Mutating a minibinder against the sulfur carrier protein ThiS

The target is the sulfur carrier protein ThiS from Formicincola oecophyllae.

Target sequence: MPQRAETAPEAGGGHFILNGERYALPLGKAPLSLAQVLEALSVEPYQVATAHNGQFIPQGARKARMVRAGDRVEVIAPMQGG

Starting binder sequence: SKAEAYRRFVLSLIKAHPGTRAETKRLLNNIREQLKKDPEAKADLSKLFGKDAVDMFIKEFDFDKFMAEQ

Computed backbone of the complex, before any changes:
């Protein structure tokens, strides 16, 4: 499960940027797919849009899209109506 | 209204891309350019935010104009 990392050292798995905030990646594991990132965040996959390193990633492409140290991810939820 | 859906969509993009004004502008412009040439991405985004909002973003979005109107 990715975890918010504040001032943590960069030893081990490193971190990625999620909506402008640093998140730690698990040590010694393969990179998480974007689908796995959403799952770990308990996000309903059909209720959000996602971008990875400046590219919008459609829902069907998320399983193949790997998130590595230093990457950026945006989870884009529709703003609630007024 | 179509204008309200468009405004909410652009604000949702801005909220997800925090950073300096210049960084946010560049990232949104990159997404806009992608959507012009990527029908699958456009269709996927349209299902969530509505076709009218996404079409208007592709057709008319200008970051500085949008921010001036807020």
């Amino acid at each position: 499960m990715p975890q918010r990392a504040e001032t943590a050292p960069e030893a081990g798995g490193g971190h990625f940027i999620l909506n402008g905030e640093r998140y730690a990646l698990p040590l010694g594991k393969a990179p998480l797919s974007l689908a796995q990132v959403l799952e770990a965040l308990s996000v309903e996959p059909y209720q959000v849009a996602t971008a990875h390193n400046g590219q919008f990633i459609p829902q069907g492409a998320r399983k193949a899209r790997m998130v590595r140290a230093g990457d950026r991810v945006e989870v884009i939820a529709p703003m609630q109506g007024g | 209204s179509k204008a309200e859906a468009y405004r909410r969509f652009v604000l949702s993009l801005i909220k997800a891309h925090p950073g300096t004004r210049a960084e946010t502008k560049r990232l949104l412009n990159n997404i806009r350019e992608q959507l012009k040439k990527d029908p699958e991405a456009k269709a996927d985004l349209s299902k969530l935010f509505g076709k009218d909002a996404v079409d208007m973003f592709i057709k008319e979005f200008d970051f500085d104009k949008f921010m001036a109107e807020q």

All structures and outcomes here are computed, so each change in binding is a prediction rather than a measurement.

Round 1 combines D44E and F49M in the binder's third helix, and the design ranks higher than the start. The longer glutamate keeps a hydrogen bond to the backbone of target Q59 but leaves target F56. Methionine stays against target I76 and P78 while losing A77. Elsewhere, binder S12 gives up its hydrogen bonds to the target backbone, and binder L27 reaches target G54. Neither mutation can be credited alone, and both enter the running best.

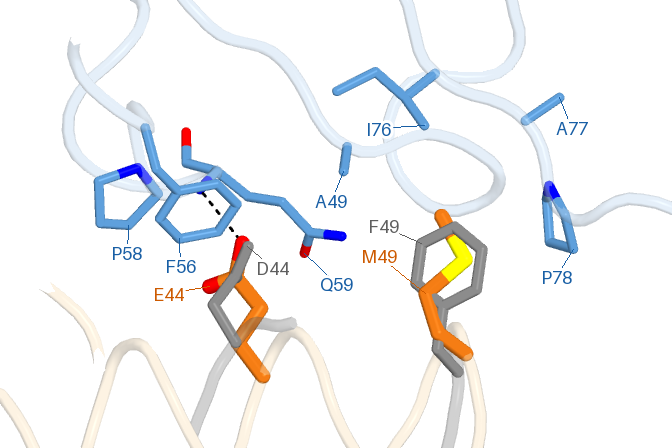
D44E and F49M near target F56, Q59, I76 and P78, with old side chains gray, new ones orange and target residues blue. Each close-up shows one of several predicted models, with close polar atoms joined by dashes; the text counts only contacts that most of the models share.

Round 2 tries A41W and L48N in the same helix, and the result ranks far lower. Previously, the alanine touched target F56 and the leucine lay across target Q47, V48, A49 and P78. The mutant cannot be placed reliably on the target. Crowding by tryptophan or loss of leucine's nonpolar surface could be responsible, and both mutations are dropped.

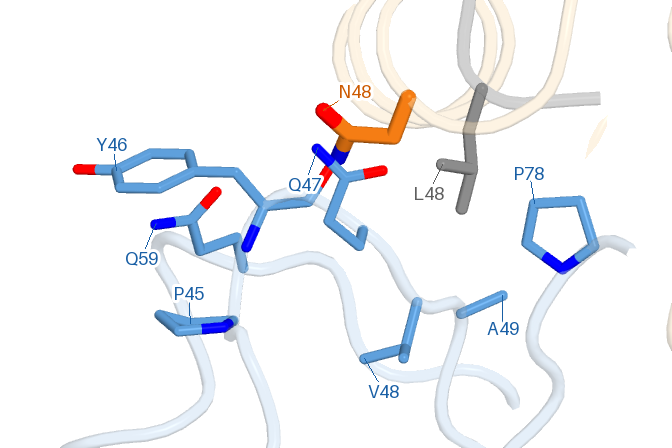
L48N beside target Q47, V48, A49 and P78.

In round 3, I31L in the second helix is predicted to be harmless. Leucine keeps isoleucine's contact with target F56 and adds G54 and Q55. Touching more residues brings no evident benefit, so isoleucine stays.

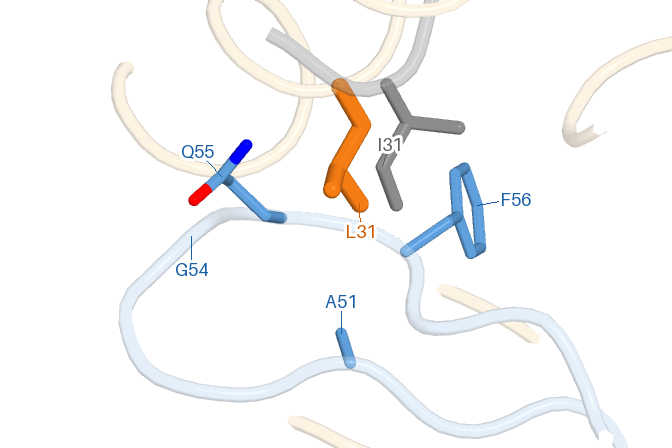
I31L with target G54, Q55 and F56.

Round 4 places H17Y in the loop after the first helix, and the modelled interface deteriorates sharply. Both rings rest against target E74, but tyrosine lacks histidine's hydrogen bond to target R72, and binder L27 loses its target contacts. The larger ring may fit this polar site poorly, and histidine is kept.

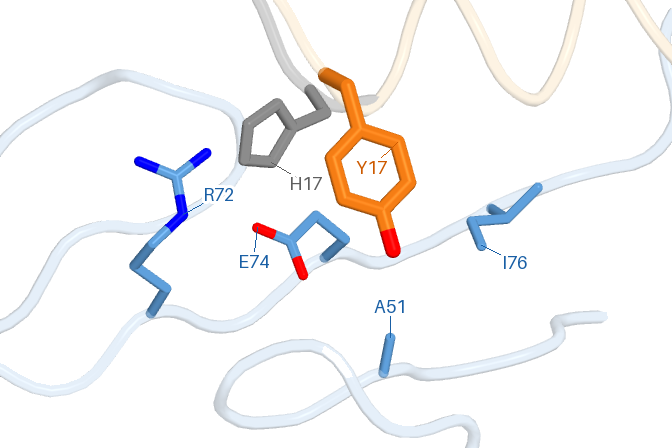
H17Y near target R72 and E74.

Round 5 tests S12A in the first helix, which ranks far worse. Alanine touches target M79 just as serine does, while binder L27 loses target G54 and E74. The hydroxyl may matter, but it makes no hydrogen bond to the target in the running best, so the local contacts do not explain the drop.

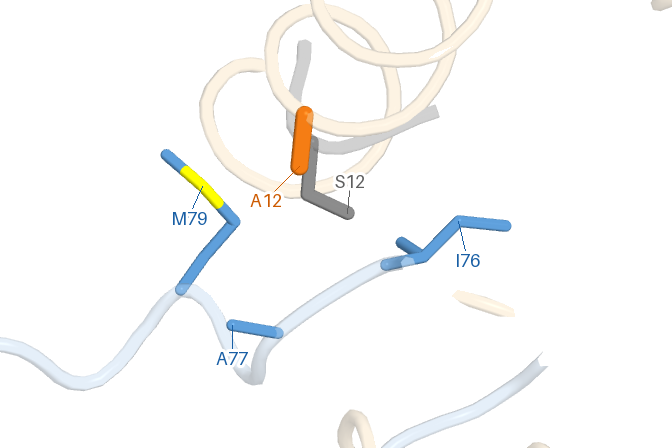
S12A alongside target I76, A77 and M79.

With M49F, round 6 restores the original third-helix residue, and the ranking hardly moves. Phenylalanine regains target A77, while binder L48 loses target P78. Methionine is retained. Since this variant differs from the start only by D44E, the glutamate probably accounts for the gain in round 1.

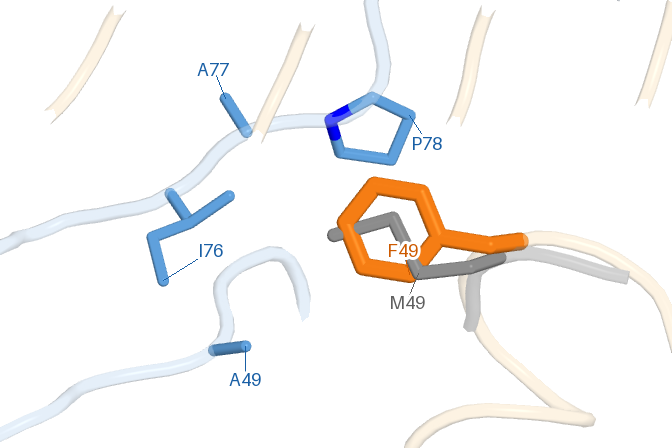
M49F against target I76, A77 and P78.

Round 7 introduces L27F in the second helix, and the modelled interface improves. Phenylalanine preserves leucine's contacts with target G54 and E74 and also reaches A51. Alanine and glycine take up little room, so a broad, flat ring plausibly covers this patch more fully. L27F joins the running best.

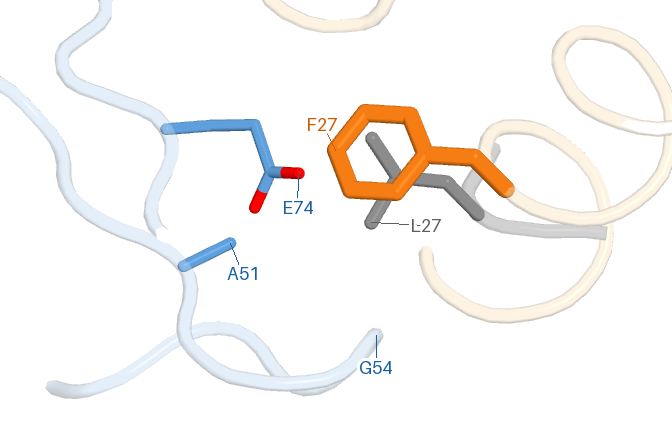
L27F with target A51, G54 and E74.

Round 8 pairs A16Y in the first helix with A41Y in the third, and is predicted to be very harmful. Binder residue 16 keeps target I76 but trades E74 for N19 and V75, while binder residue 41 adds target P78's distant counterpart, P58, to its F56 contact. Large rings may disturb places where the helices sit close to the target, though neither mutation can be blamed alone. Both alanines remain.

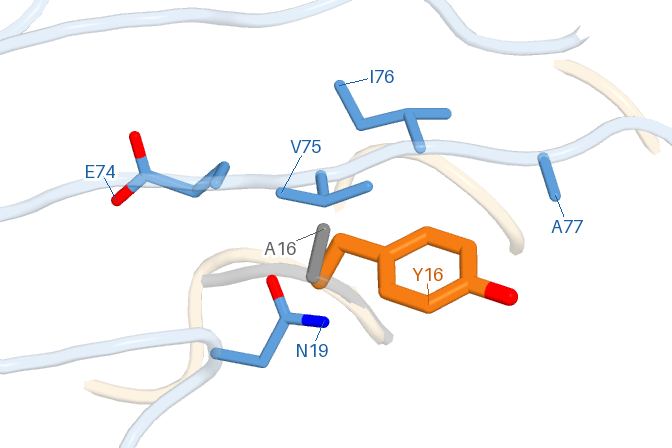
A16Y among target N19, E74, V75 and I76.

In round 9, L45K in the third helix ranks much lower. Lysine still meets target F56 and adds A49, but binder A41 and E44 lose touch with F56. The likely cost is burying a charge where leucine offered a nonpolar partner for the aromatic ring.

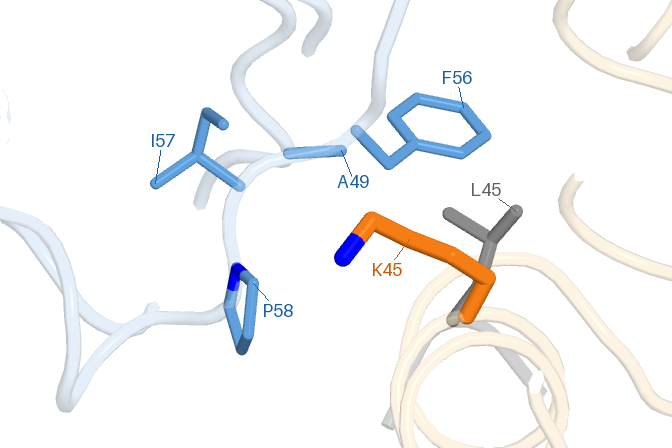
L45K near target A49 and F56.

Round 10 repeats M49F, now with L27F present, and the design ranks about the same. Either side chain covers target I76, A77 and P78, suggesting that this nonpolar stretch accepts both a flexible chain and a ring. The running best is unchanged.

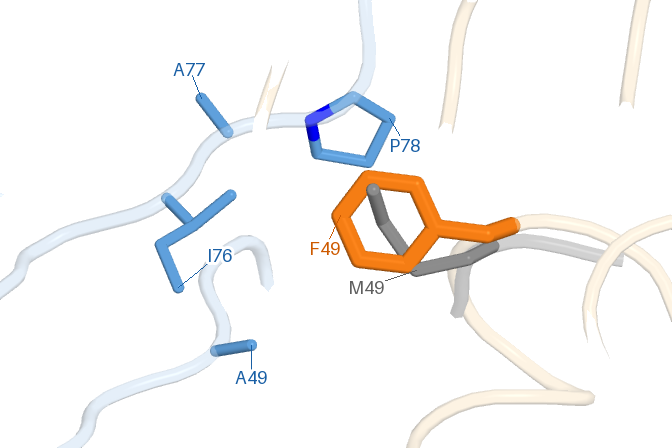
M49F beside target A49, I76, A77 and P78.

Round 11 makes L11R in the first helix, a mutation predicted to be harmless. Leucine lies against target M79, whereas arginine only grazes it, so this contact appears to contribute little. The mutation is not carried forward.

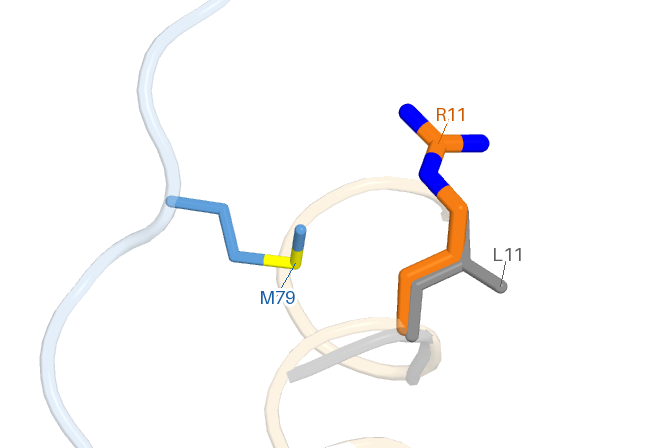
L11R next to target M79.

Round 12 combines L11R with A41P in the third helix, and the ranking holds level. Arginine again only brushes target M79, while proline maintains alanine's contact with target F56. Proline often disrupts helices, but its compact shape and a position early in the helix may make it tolerable. Neither mutation is adopted.

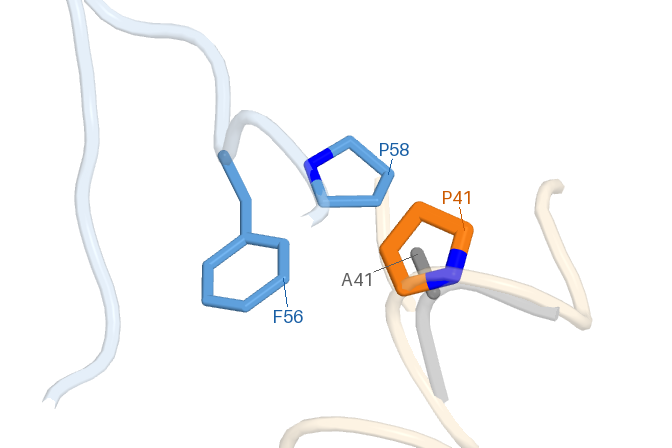
A41P with target F56 and P58.

In round 13, R8L in the first helix ranks neither better nor worse. Leucine keeps arginine's contact with target M79 and loses G81, which suggests that neither the positive charge nor the extra reach is needed. Arginine stays.

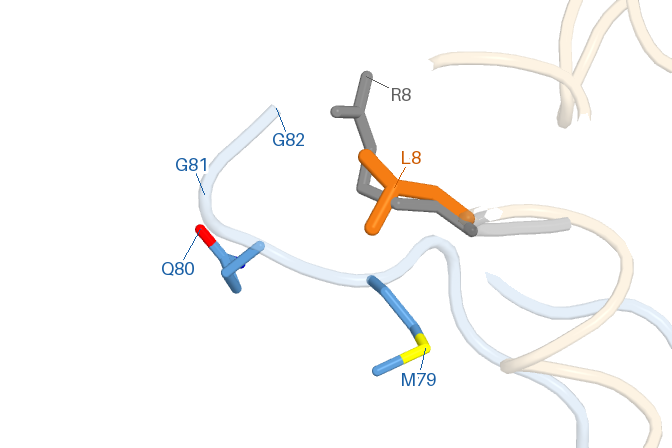
R8L near target M79, Q80 and G81.

Round 14 tries F27Y in the second helix, and it ranks lower. Tyrosine retains target E74 but loses A51 and G54. The added hydroxyl probably keeps the ring from settling onto these small residues, so phenylalanine remains.

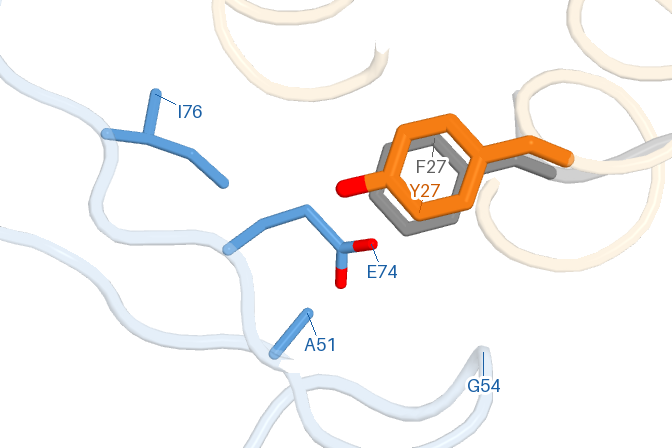
F27Y beside target A51, G54 and E74.

Round 15 puts H17E in the binder's loop, with an effect predicted to be neutral. Histidine at this stage touches target R72 and hydrogen-bonds to target E74. Glutamate forms a salt bridge with R72 but sits near the like charge of E74, so attraction and repulsion may cancel. Unlike tyrosine, it preserves a polar link, though it does not replace histidine.

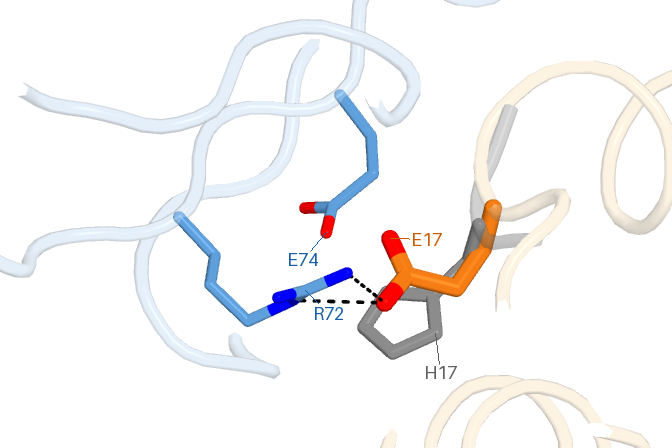
H17E with target R72 and E74.

In round 16, L13E in the first helix is predicted to be harmful. Leucine rests on target I76, which glutamate scarcely reaches. A carboxylate is a poor partner for isoleucine, and lost hydrophobic packing is the likely cause. Leucine is kept.

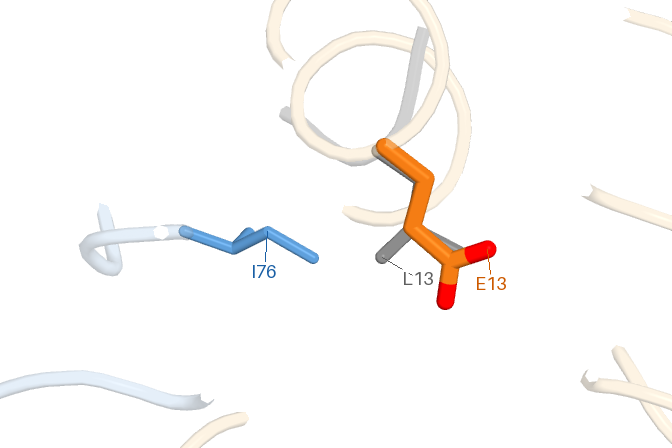
L13E next to target I76.

Round 17 joins R8E in the first helix with I31L in the second, and ranks about level with the running best. Glutamate loses target G81 and only skims M79, while leucine keeps target F56 but leaves Q55. Binder Q34 gains a hydrogen bond to the backbone of target G54 as some packing elsewhere is lost. Both positions again look tolerant, and neither mutation is retained.

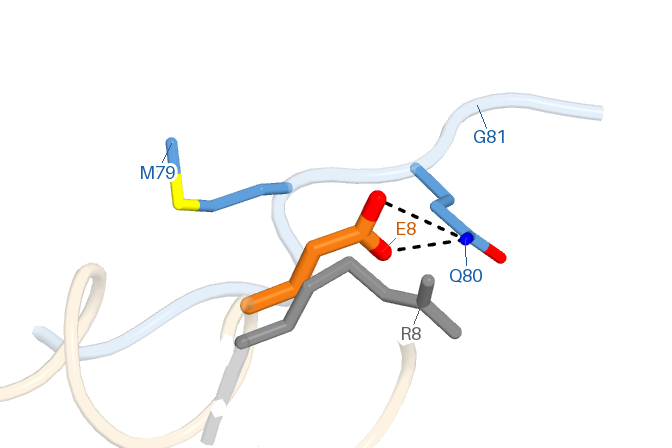
R8E near target M79, Q80 and G81.

The overall best is the round 7 design, which carries L27F, D44E and F49M and ranks far higher than the start.

Final binder sequence: SKAEAYRRFVLSLIKAHPGTRAETKRFLNNIREQLKKDPEAKAELSKLMGKDAVDMFIKEFDFDKFMAEQ

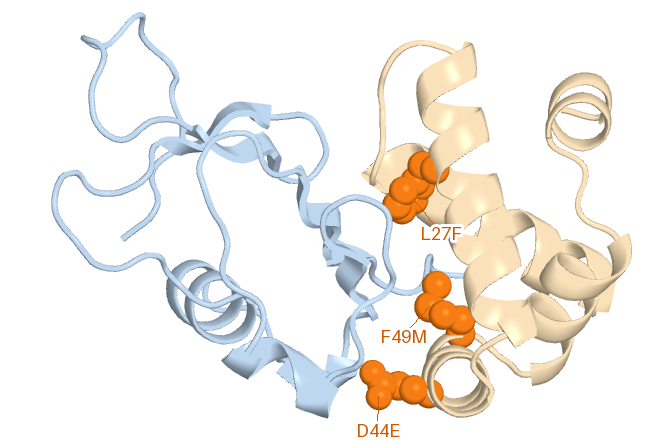
The whole final complex, with the target pale blue, the binder pale orange and the L27F, D44E and F49M side chains as orange spheres.

Against this target, the predictions favor nonpolar packing supported by a few polar links. Binder position 27 does best with phenylalanine over target A51 and G54, and position 44 appears to prefer glutamate, bonded to the backbone of target Q59. Leucine suits binder positions 13 and 45, facing target I76 and F56 respectively, and methionine or phenylalanine serves at 49. Serine is favored over alanine at binder position 12, while 17 accepts histidine or glutamate beside target R72 and E74. Binder positions 8, 11 and 31 tolerate the substitutions tried.

The predictions argue against glutamate at binder position 13, lysine at 45 and tyrosine at 17 or 27. More tentatively, because the evidence comes from paired mutations, they favor keeping binder positions 16 and 41 small and retaining leucine at 48.